Designing a minibinder against a DUF3467 protein

The target is a DUF3467 domain-containing protein from Actinomycetes. Its sequence is: MTDEVPRQFEIEVPPDVVPGNYADFANVWHTSDVFVMDFVSLARPPQAGADADGNPVTIVPGRVVQRVRIPPQQVFELAKALTQQLEFWEQETGRRSGS

The site consists mostly of strands, with some loop residues, and offers backbone hydrogen bonds alongside aromatic, aliphatic and charged side chains. All structures and substitution effects described here are computed, not measured.

We begin with an 84-residue minibinder: GKLKIIVPLPLEIIDDISPKVILSMAANLAKLKPVVKRRYGSDNIEVYVNLFVPRSVLKDDEEVKAVEDFAKKNFGVYLKIYLQ

Predicted starting complex, target first:
């Protein structure tokens, strides 16, 4: 007979996390031991600039607003959850997210 | 007009970064082009990624140039690598 204390699992969302970060794009890459998701925002205002030849360009600043590291063991479940949510969203709205 | 997307990528947590990892990041960042096209309506888009890379990963300017050239040729991404 075991007298071990039962385990409890609680999920907390800290107040500073509740608003979240808006990202336009996720750059996903990996090393040997971890997958990394860099969430990039393009929300900063475009700026005037010049290229190497002096020709005018518009500079669009990209900012990593969040970096999340995921163990390789969880990547399949994340991809599955994203795919399922996308399918529900397309059915509910009649829209396609595109490719 | 030409749009130039500039993305500084911090590498501060990377213990086993390699040229392969750098190129993998570059390949994925090329996908910013359709996002920017949808937002701004322009096809004239260049993606720049600024990296500070230790000399333990890329030894000299010749290796830097090889990685930068590969990313430009194969992914259409302009890596700007600064050795530390």

The binder's first strand pairs with the backbone of target Thr58, Val60 and Gly62. Its first helix lies across target Trp29, Asn27 and Phe25 and reaches Leu42 and Pro46. Each design makes substitutions in the baseline, meaning the best binder so far, and only a design that ranks higher replaces it.

What happens if we make I6F and V7A together in the first strand?

Prediction: The design ranks lower. In the baseline, binder Ile6 rests against target Ile59 and pairs with the backbone of Val60 and Gly62, while binder Val7 only grazes Gly62. The variant cannot be placed reliably on the target. A bulky ring may fit poorly, or alanine may weaken the strand, but we cannot separate the two.

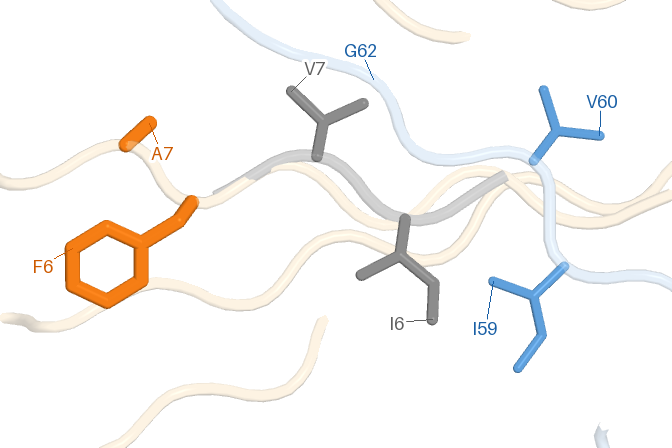
I6F and V7A laid onto the earlier pose near target Ile59, Val60 and Gly62, with old side chains gray, new ones orange and target residues blue. Throughout, dashed lines are the polar contacts of just the one model drawn; the text counts only contacts that most of the models share.

What does removing a loop charge with D16N do?

Prediction: Predicted binding is unchanged. Binder Asp16 contacts target Thr31 and hydrogen-bonds to Ser32. Asparagine keeps the Ser32 bond and trades the Thr31 contact for a hydrogen bond to target Asp33, apparently an even exchange.

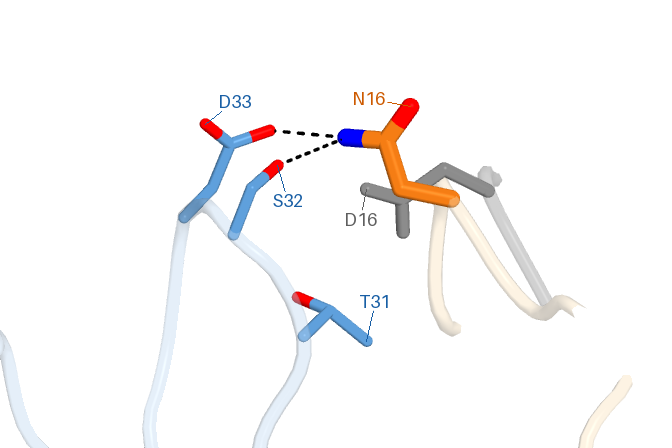
D16N beside target Thr31, Ser32 and Asp33.

How does K4L, in the first strand, fare?

Prediction: It ranks higher and becomes the baseline. Like the lysine, binder Leu4 lies against target Val57 and pairs with the backbone of Thr58 and Val60, but it also packs against target Asp51. A branched hydrophobic side chain probably covers this surface better.

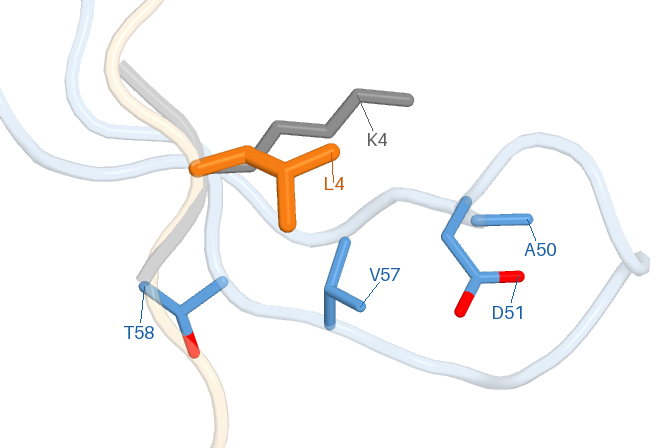
K4L with target Ala50, Asp51, Val57 and Thr58.

What if we reverse the loop charge with D16R?

Prediction: The ranking holds about level. Binder Asp16 hydrogen-bonds to target Ser32, whereas arginine only brushes Thr31 and Ser32. The binder helix gains contacts with target Phe25, Ala26 and His30, which may offset the loss.

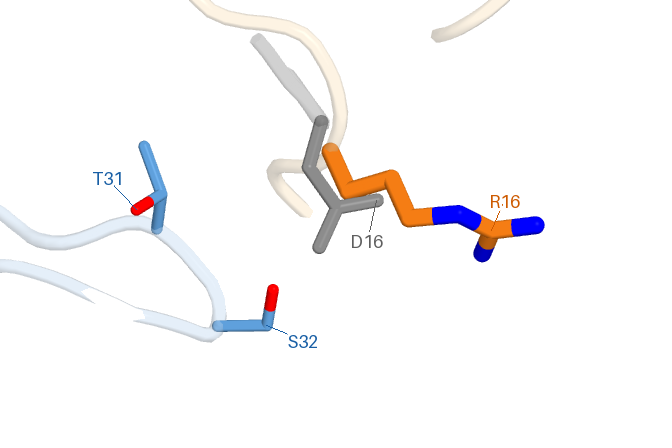
D16R near target Thr31 and Ser32.

Where does a small polar side chain, L4S, leave us?

Prediction: Predicted binding is reduced. Serine loses the leucine's packing against target Asp51 and Val57, and its backbone partners change from Thr58 and Val60 to Val60 and Gly62. This suggests that the strand slips without a larger side chain here. Binder Asp16 also ends up near the like charge of target Asp33.

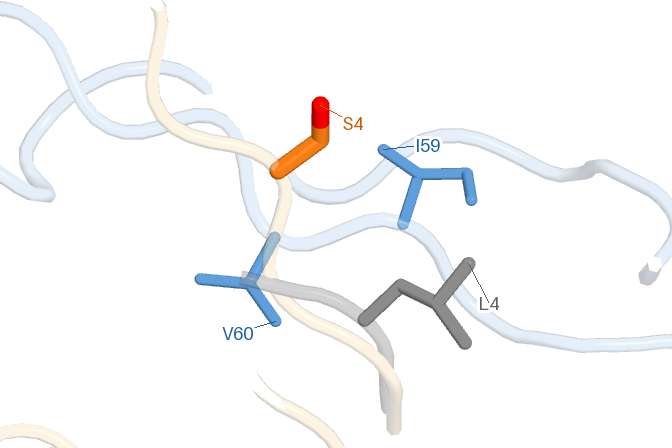
L4S by target Ile59 and Val60, with the old binder laid onto the new pose.

Turning to the helix, what do you expect from Y40K?

Prediction: This design ranks far lower. Binder Tyr40 sits against target Pro46 and Val60, and with lysine no dependable binding arrangement emerges. A flexible, charged chain is presumably a poor replacement for a broad ring on this nonpolar patch.

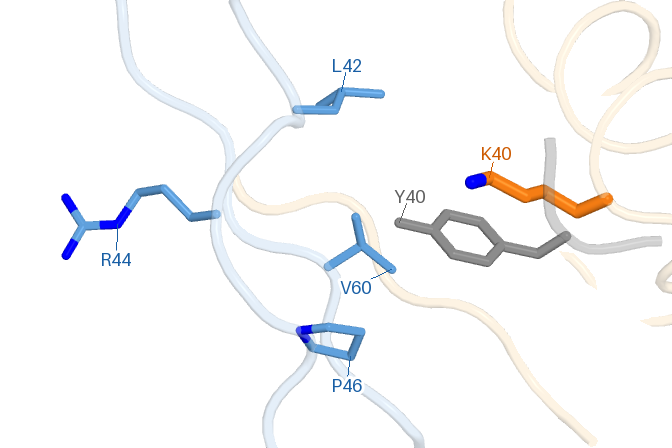
Y40K with target Leu42, Arg44, Pro46 and Val60.

And what about a lysine in the strand, I5K?

Prediction: There is no appreciable change in rank. Binder Ile5 scarcely reaches target Leu42 and Val60, whereas Lys5 contacts target Asp51, Val57 and Ile59 and pairs with Thr58 and Val60. Meanwhile, binder Lys2 loses its hold on target Asp51, Val57 and Thr58. The strand appears to change register, with gains and losses balancing.

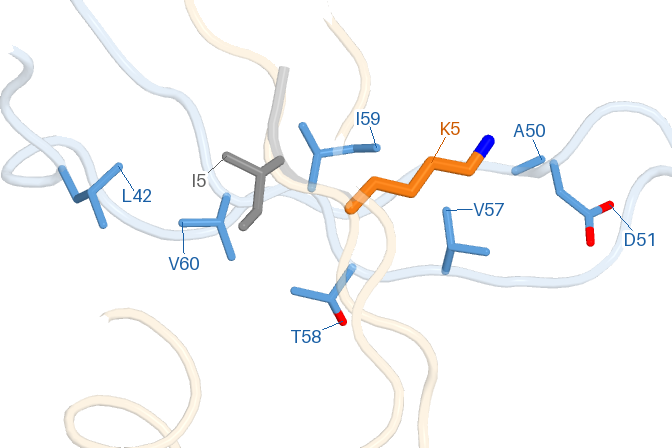
I5K among target Leu42, Asp51, Val57, Thr58, Ile59 and Val60.

How does the helix respond to L32S?

Prediction: The design falls below the baseline. Both leucine and serine touch target Phe25, but serine offers the ring much less nonpolar surface, a likely cause. Neighboring binder Lys31 also loses contact with that ring.

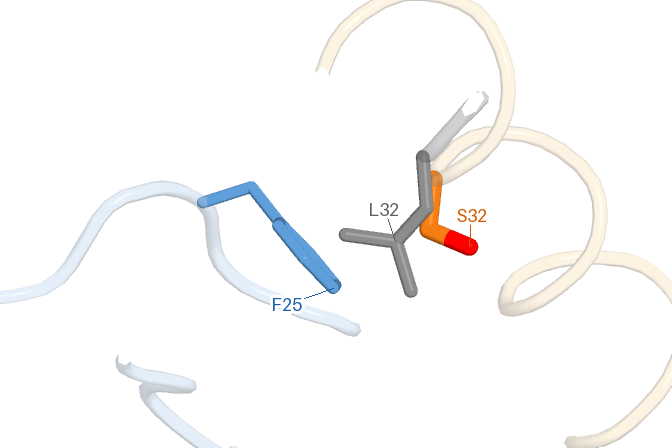
L32S next to target Phe25.

What follows from exchanging a helix charge for a ring, R39F?

Prediction: It ranks lower. Binder Arg39 forms a salt bridge with target Asp24, and both packs against Leu42 and hydrogen-bonds to its backbone. The phenylalanine side chain can make neither polar interaction and only skims those residues.

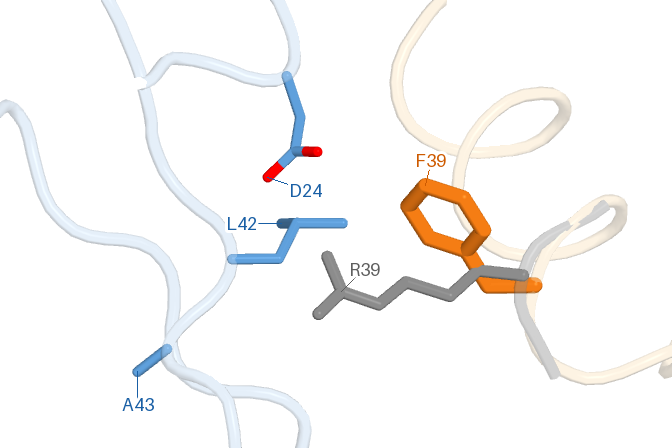
R39F near target Asp24, Leu42 and Ala43.

Earlier in the same helix, what does M25K do?

Prediction: Predicted binding is sharply reduced. Binder Met25 lies against target Trp29, while the lysine variant has no trustworthy placement. Methionine's pliable, nonpolar chain suits an indole ring, and burying a charge there is probably costly.

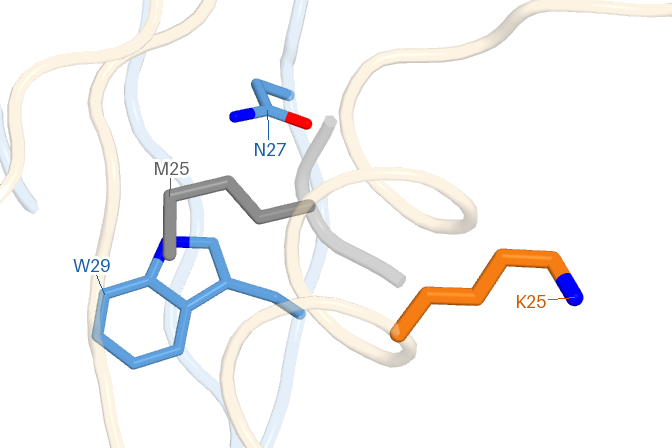
M25K laid onto the earlier pose, beside target Asn27 and Trp29.

One helical turn along, how does L29F compare?

Prediction: Predicted binding is improved, and L29F is carried forward. Binder Leu29 packs against target Asn27; phenylalanine keeps that contact and also reaches target Phe25. The meeting of aromatic rings plausibly explains the gain, though contacts shift elsewhere too, with binder Val35 now meeting target Asp24.

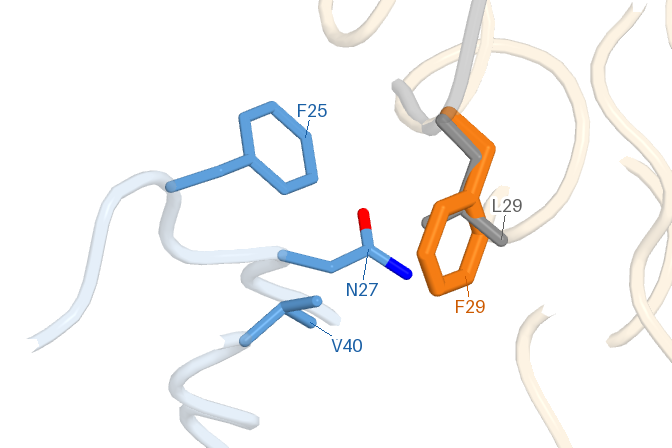
L29F with target Phe25, Asn27 and Val40.

What if the same position takes threonine, F29T?

Prediction: The ranking drops steeply. Threonine hydrogen-bonds to target Asn27 but gives up the packing against Phe25 and Asn27. Binder Lys31 also leaves Phe25, and binder Asn28 loses its bond to the backbone of target Val28. The new polar contact seems unable to repay the lost coverage.

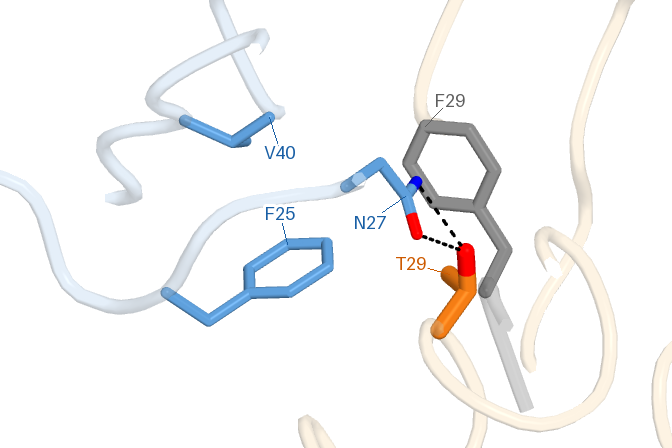
F29T with target Phe25, Asn27 and Val40.

Near the binder's amino terminus, what is the effect of K2F?

Prediction: It ranks far below the baseline. Binder Lys2 makes a salt bridge with target Asp51, leans on Val57 and pairs with the backbone of Thr58. Phenylalanine exchanges all this for packing against target Thr58 and Val60. The lysine may help hold the end of the strand in place.

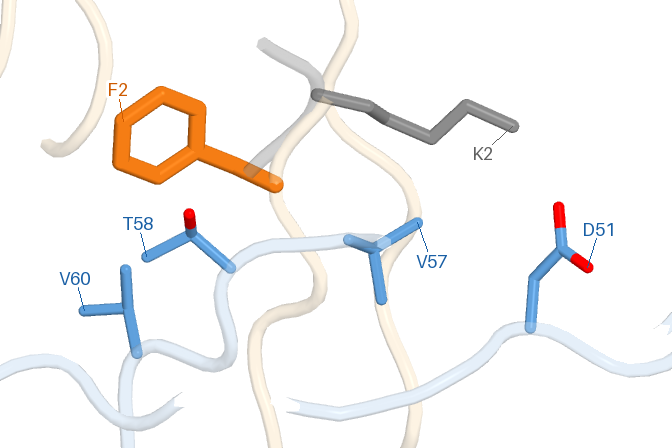
K2F among target Asp51, Val57, Thr58 and Val60.

What comes of shortening two side chains with L9A and I14V?

Prediction: Together they reduce predicted binding. In the strand, binder Leu9 touches target Asp38, while alanine finds no lasting partner. In the loop, binder Ile14 contacts target Trp29, while valine meets Thr31 instead. Either change could be responsible.

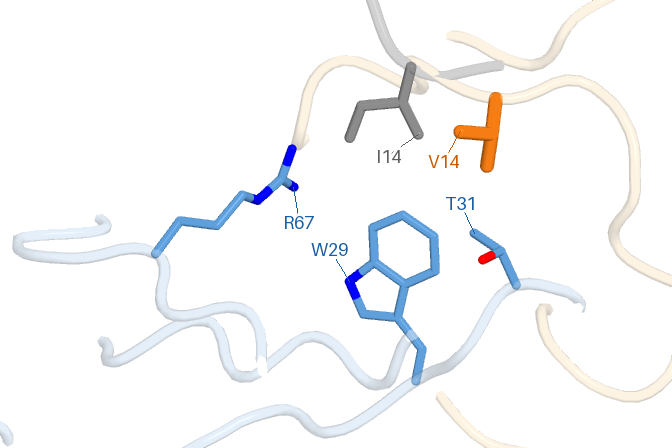
I14V near target Trp29, Thr31 and Arg67.

How do I5V and P10E, both in the first strand, perform together?

Prediction: The design ranks higher, so both enter the baseline. Binder Val5 touches target Val60 more lightly than isoleucine does, and binder Glu10 keeps the proline's backbone hydrogen bond to target Arg67, so local contacts explain little. Elsewhere, binder Asp15 gains packing against target Trp29 and a salt bridge with Arg69, as binder Ile14 leaves Trp29. That rearrangement may help, but neither substitution can be credited alone.

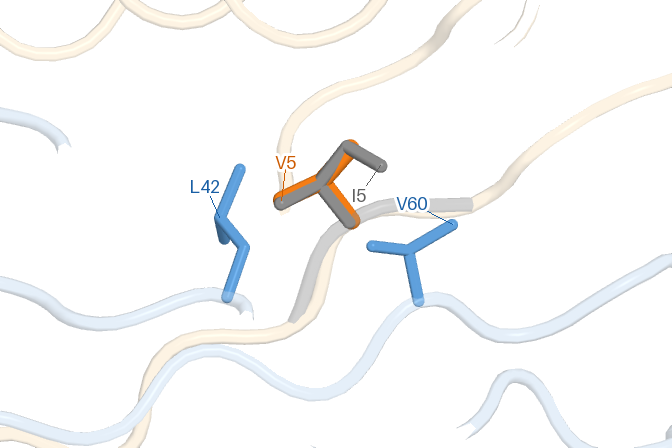
I5V beside target Leu42 and Val60.

Back in the loop, what does D16V bring?

Prediction: It ranks lower. In this baseline, binder Asp16 has only glancing contact with target Thr31 and Ser32, and valine just grazes Thr31, so the contacts offer little explanation. Since asparagine and arginine are tolerated in earlier baselines, the loop may prefer a polar residue.

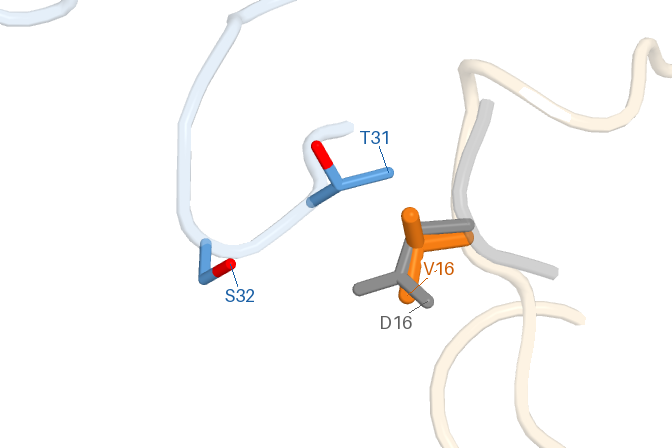
D16V near target Thr31 and Ser32.

What happens when K31G removes a helix side chain altogether?

Prediction: Predicted binding stays about the same. Binder Lys31 rests on target Phe25, which glycine hardly reaches. Either that contact matters little, or new packing against target His30, Asp38 and Val40 compensates.

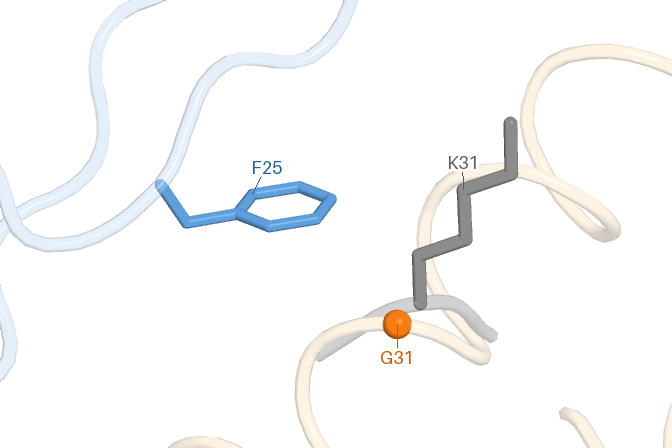
K31G next to target Phe25.

What should we expect from combining L4F and R39K?

Prediction: The pair ranks alongside the baseline. Binder Phe4 reproduces the leucine's packing and strand pairing. Binder Lys39 keeps the hydrogen bond to the backbone of target Leu42, but loses the packing there and the salt bridge with target Asp24. Both substitutions may be tolerated, or their effects may cancel.

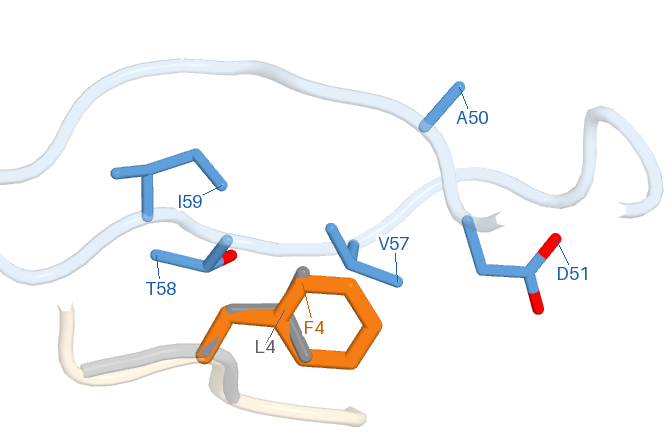
L4F with target Ala50, Asp51, Val57, Thr58 and Ile59.

How does the strand take L9V?

Prediction: Its rank is essentially unchanged. Binder Leu9 is only in marginal contact with target Asp38 and Arg67, as is valine, which also brushes Val64. Binder Ile14 replaces Asp15 against target Trp29, and the salt bridge to target Arg69 disappears, suggesting that this bridge is not essential.

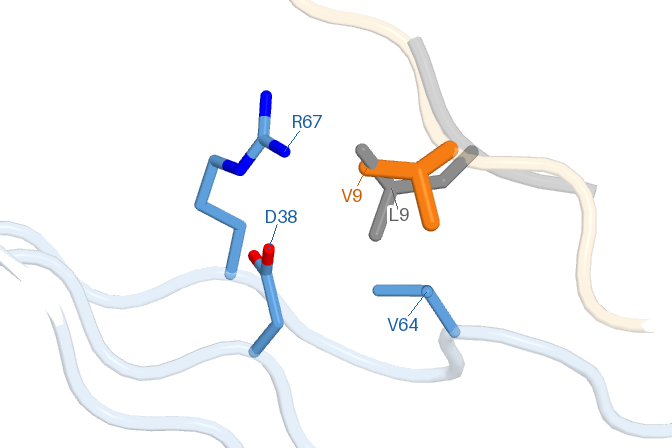
L9V near target Asp38, Val64 and Arg67.

The best design overall carries K4L, I5V, P10E and L29F. It ranks far higher than the starting binder, and its interface is predicted with confidence. Its sequence is: GKLLVIVPLELEIIDDISPKVILSMAANFAKLKPVVKRRYGSDNIEVYVNLFVPRSVLKDDEEVKAVEDFAKKNFGVYLKIYLQ

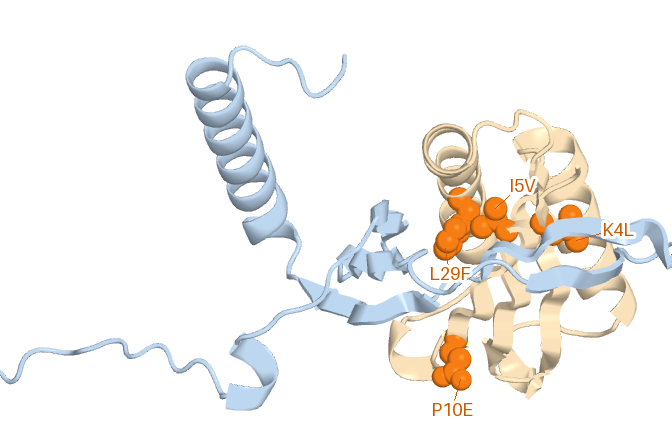
The whole final complex, with the target pale blue, the binder pale orange and side chains that differ from the start as orange spheres.

So what does this target want from a binder? The predictions favor a strand paired with target Thr58, Val60 and Gly62, with binder Lys2 facing target Asp51 and a large hydrophobic residue at binder position 4 against target Val57. They support keeping binder Ile6 and Val7 and adopting Val5 and Glu10, though the evidence for each comes from paired substitutions.

Along the binder helix, they favor nonpolar coverage: Met25 on target Trp29, Phe29 and Leu32 on target Phe25, and Tyr40 on target Pro46 and Val60. Binder position 39 appears to suit a positively charged hydrogen-bond donor that reaches the backbone of target Leu42. There is more freedom at binder position 31, at 9 with leucine or valine, and at 16 among the polar residues tried.

The predictions disfavor lysine at binder positions 25 and 40, small polar residues at 4, 29 and 32, valine at 16, shortening 9 and 14 together, and phenylalanine in place of the charged residues at 2 and 39.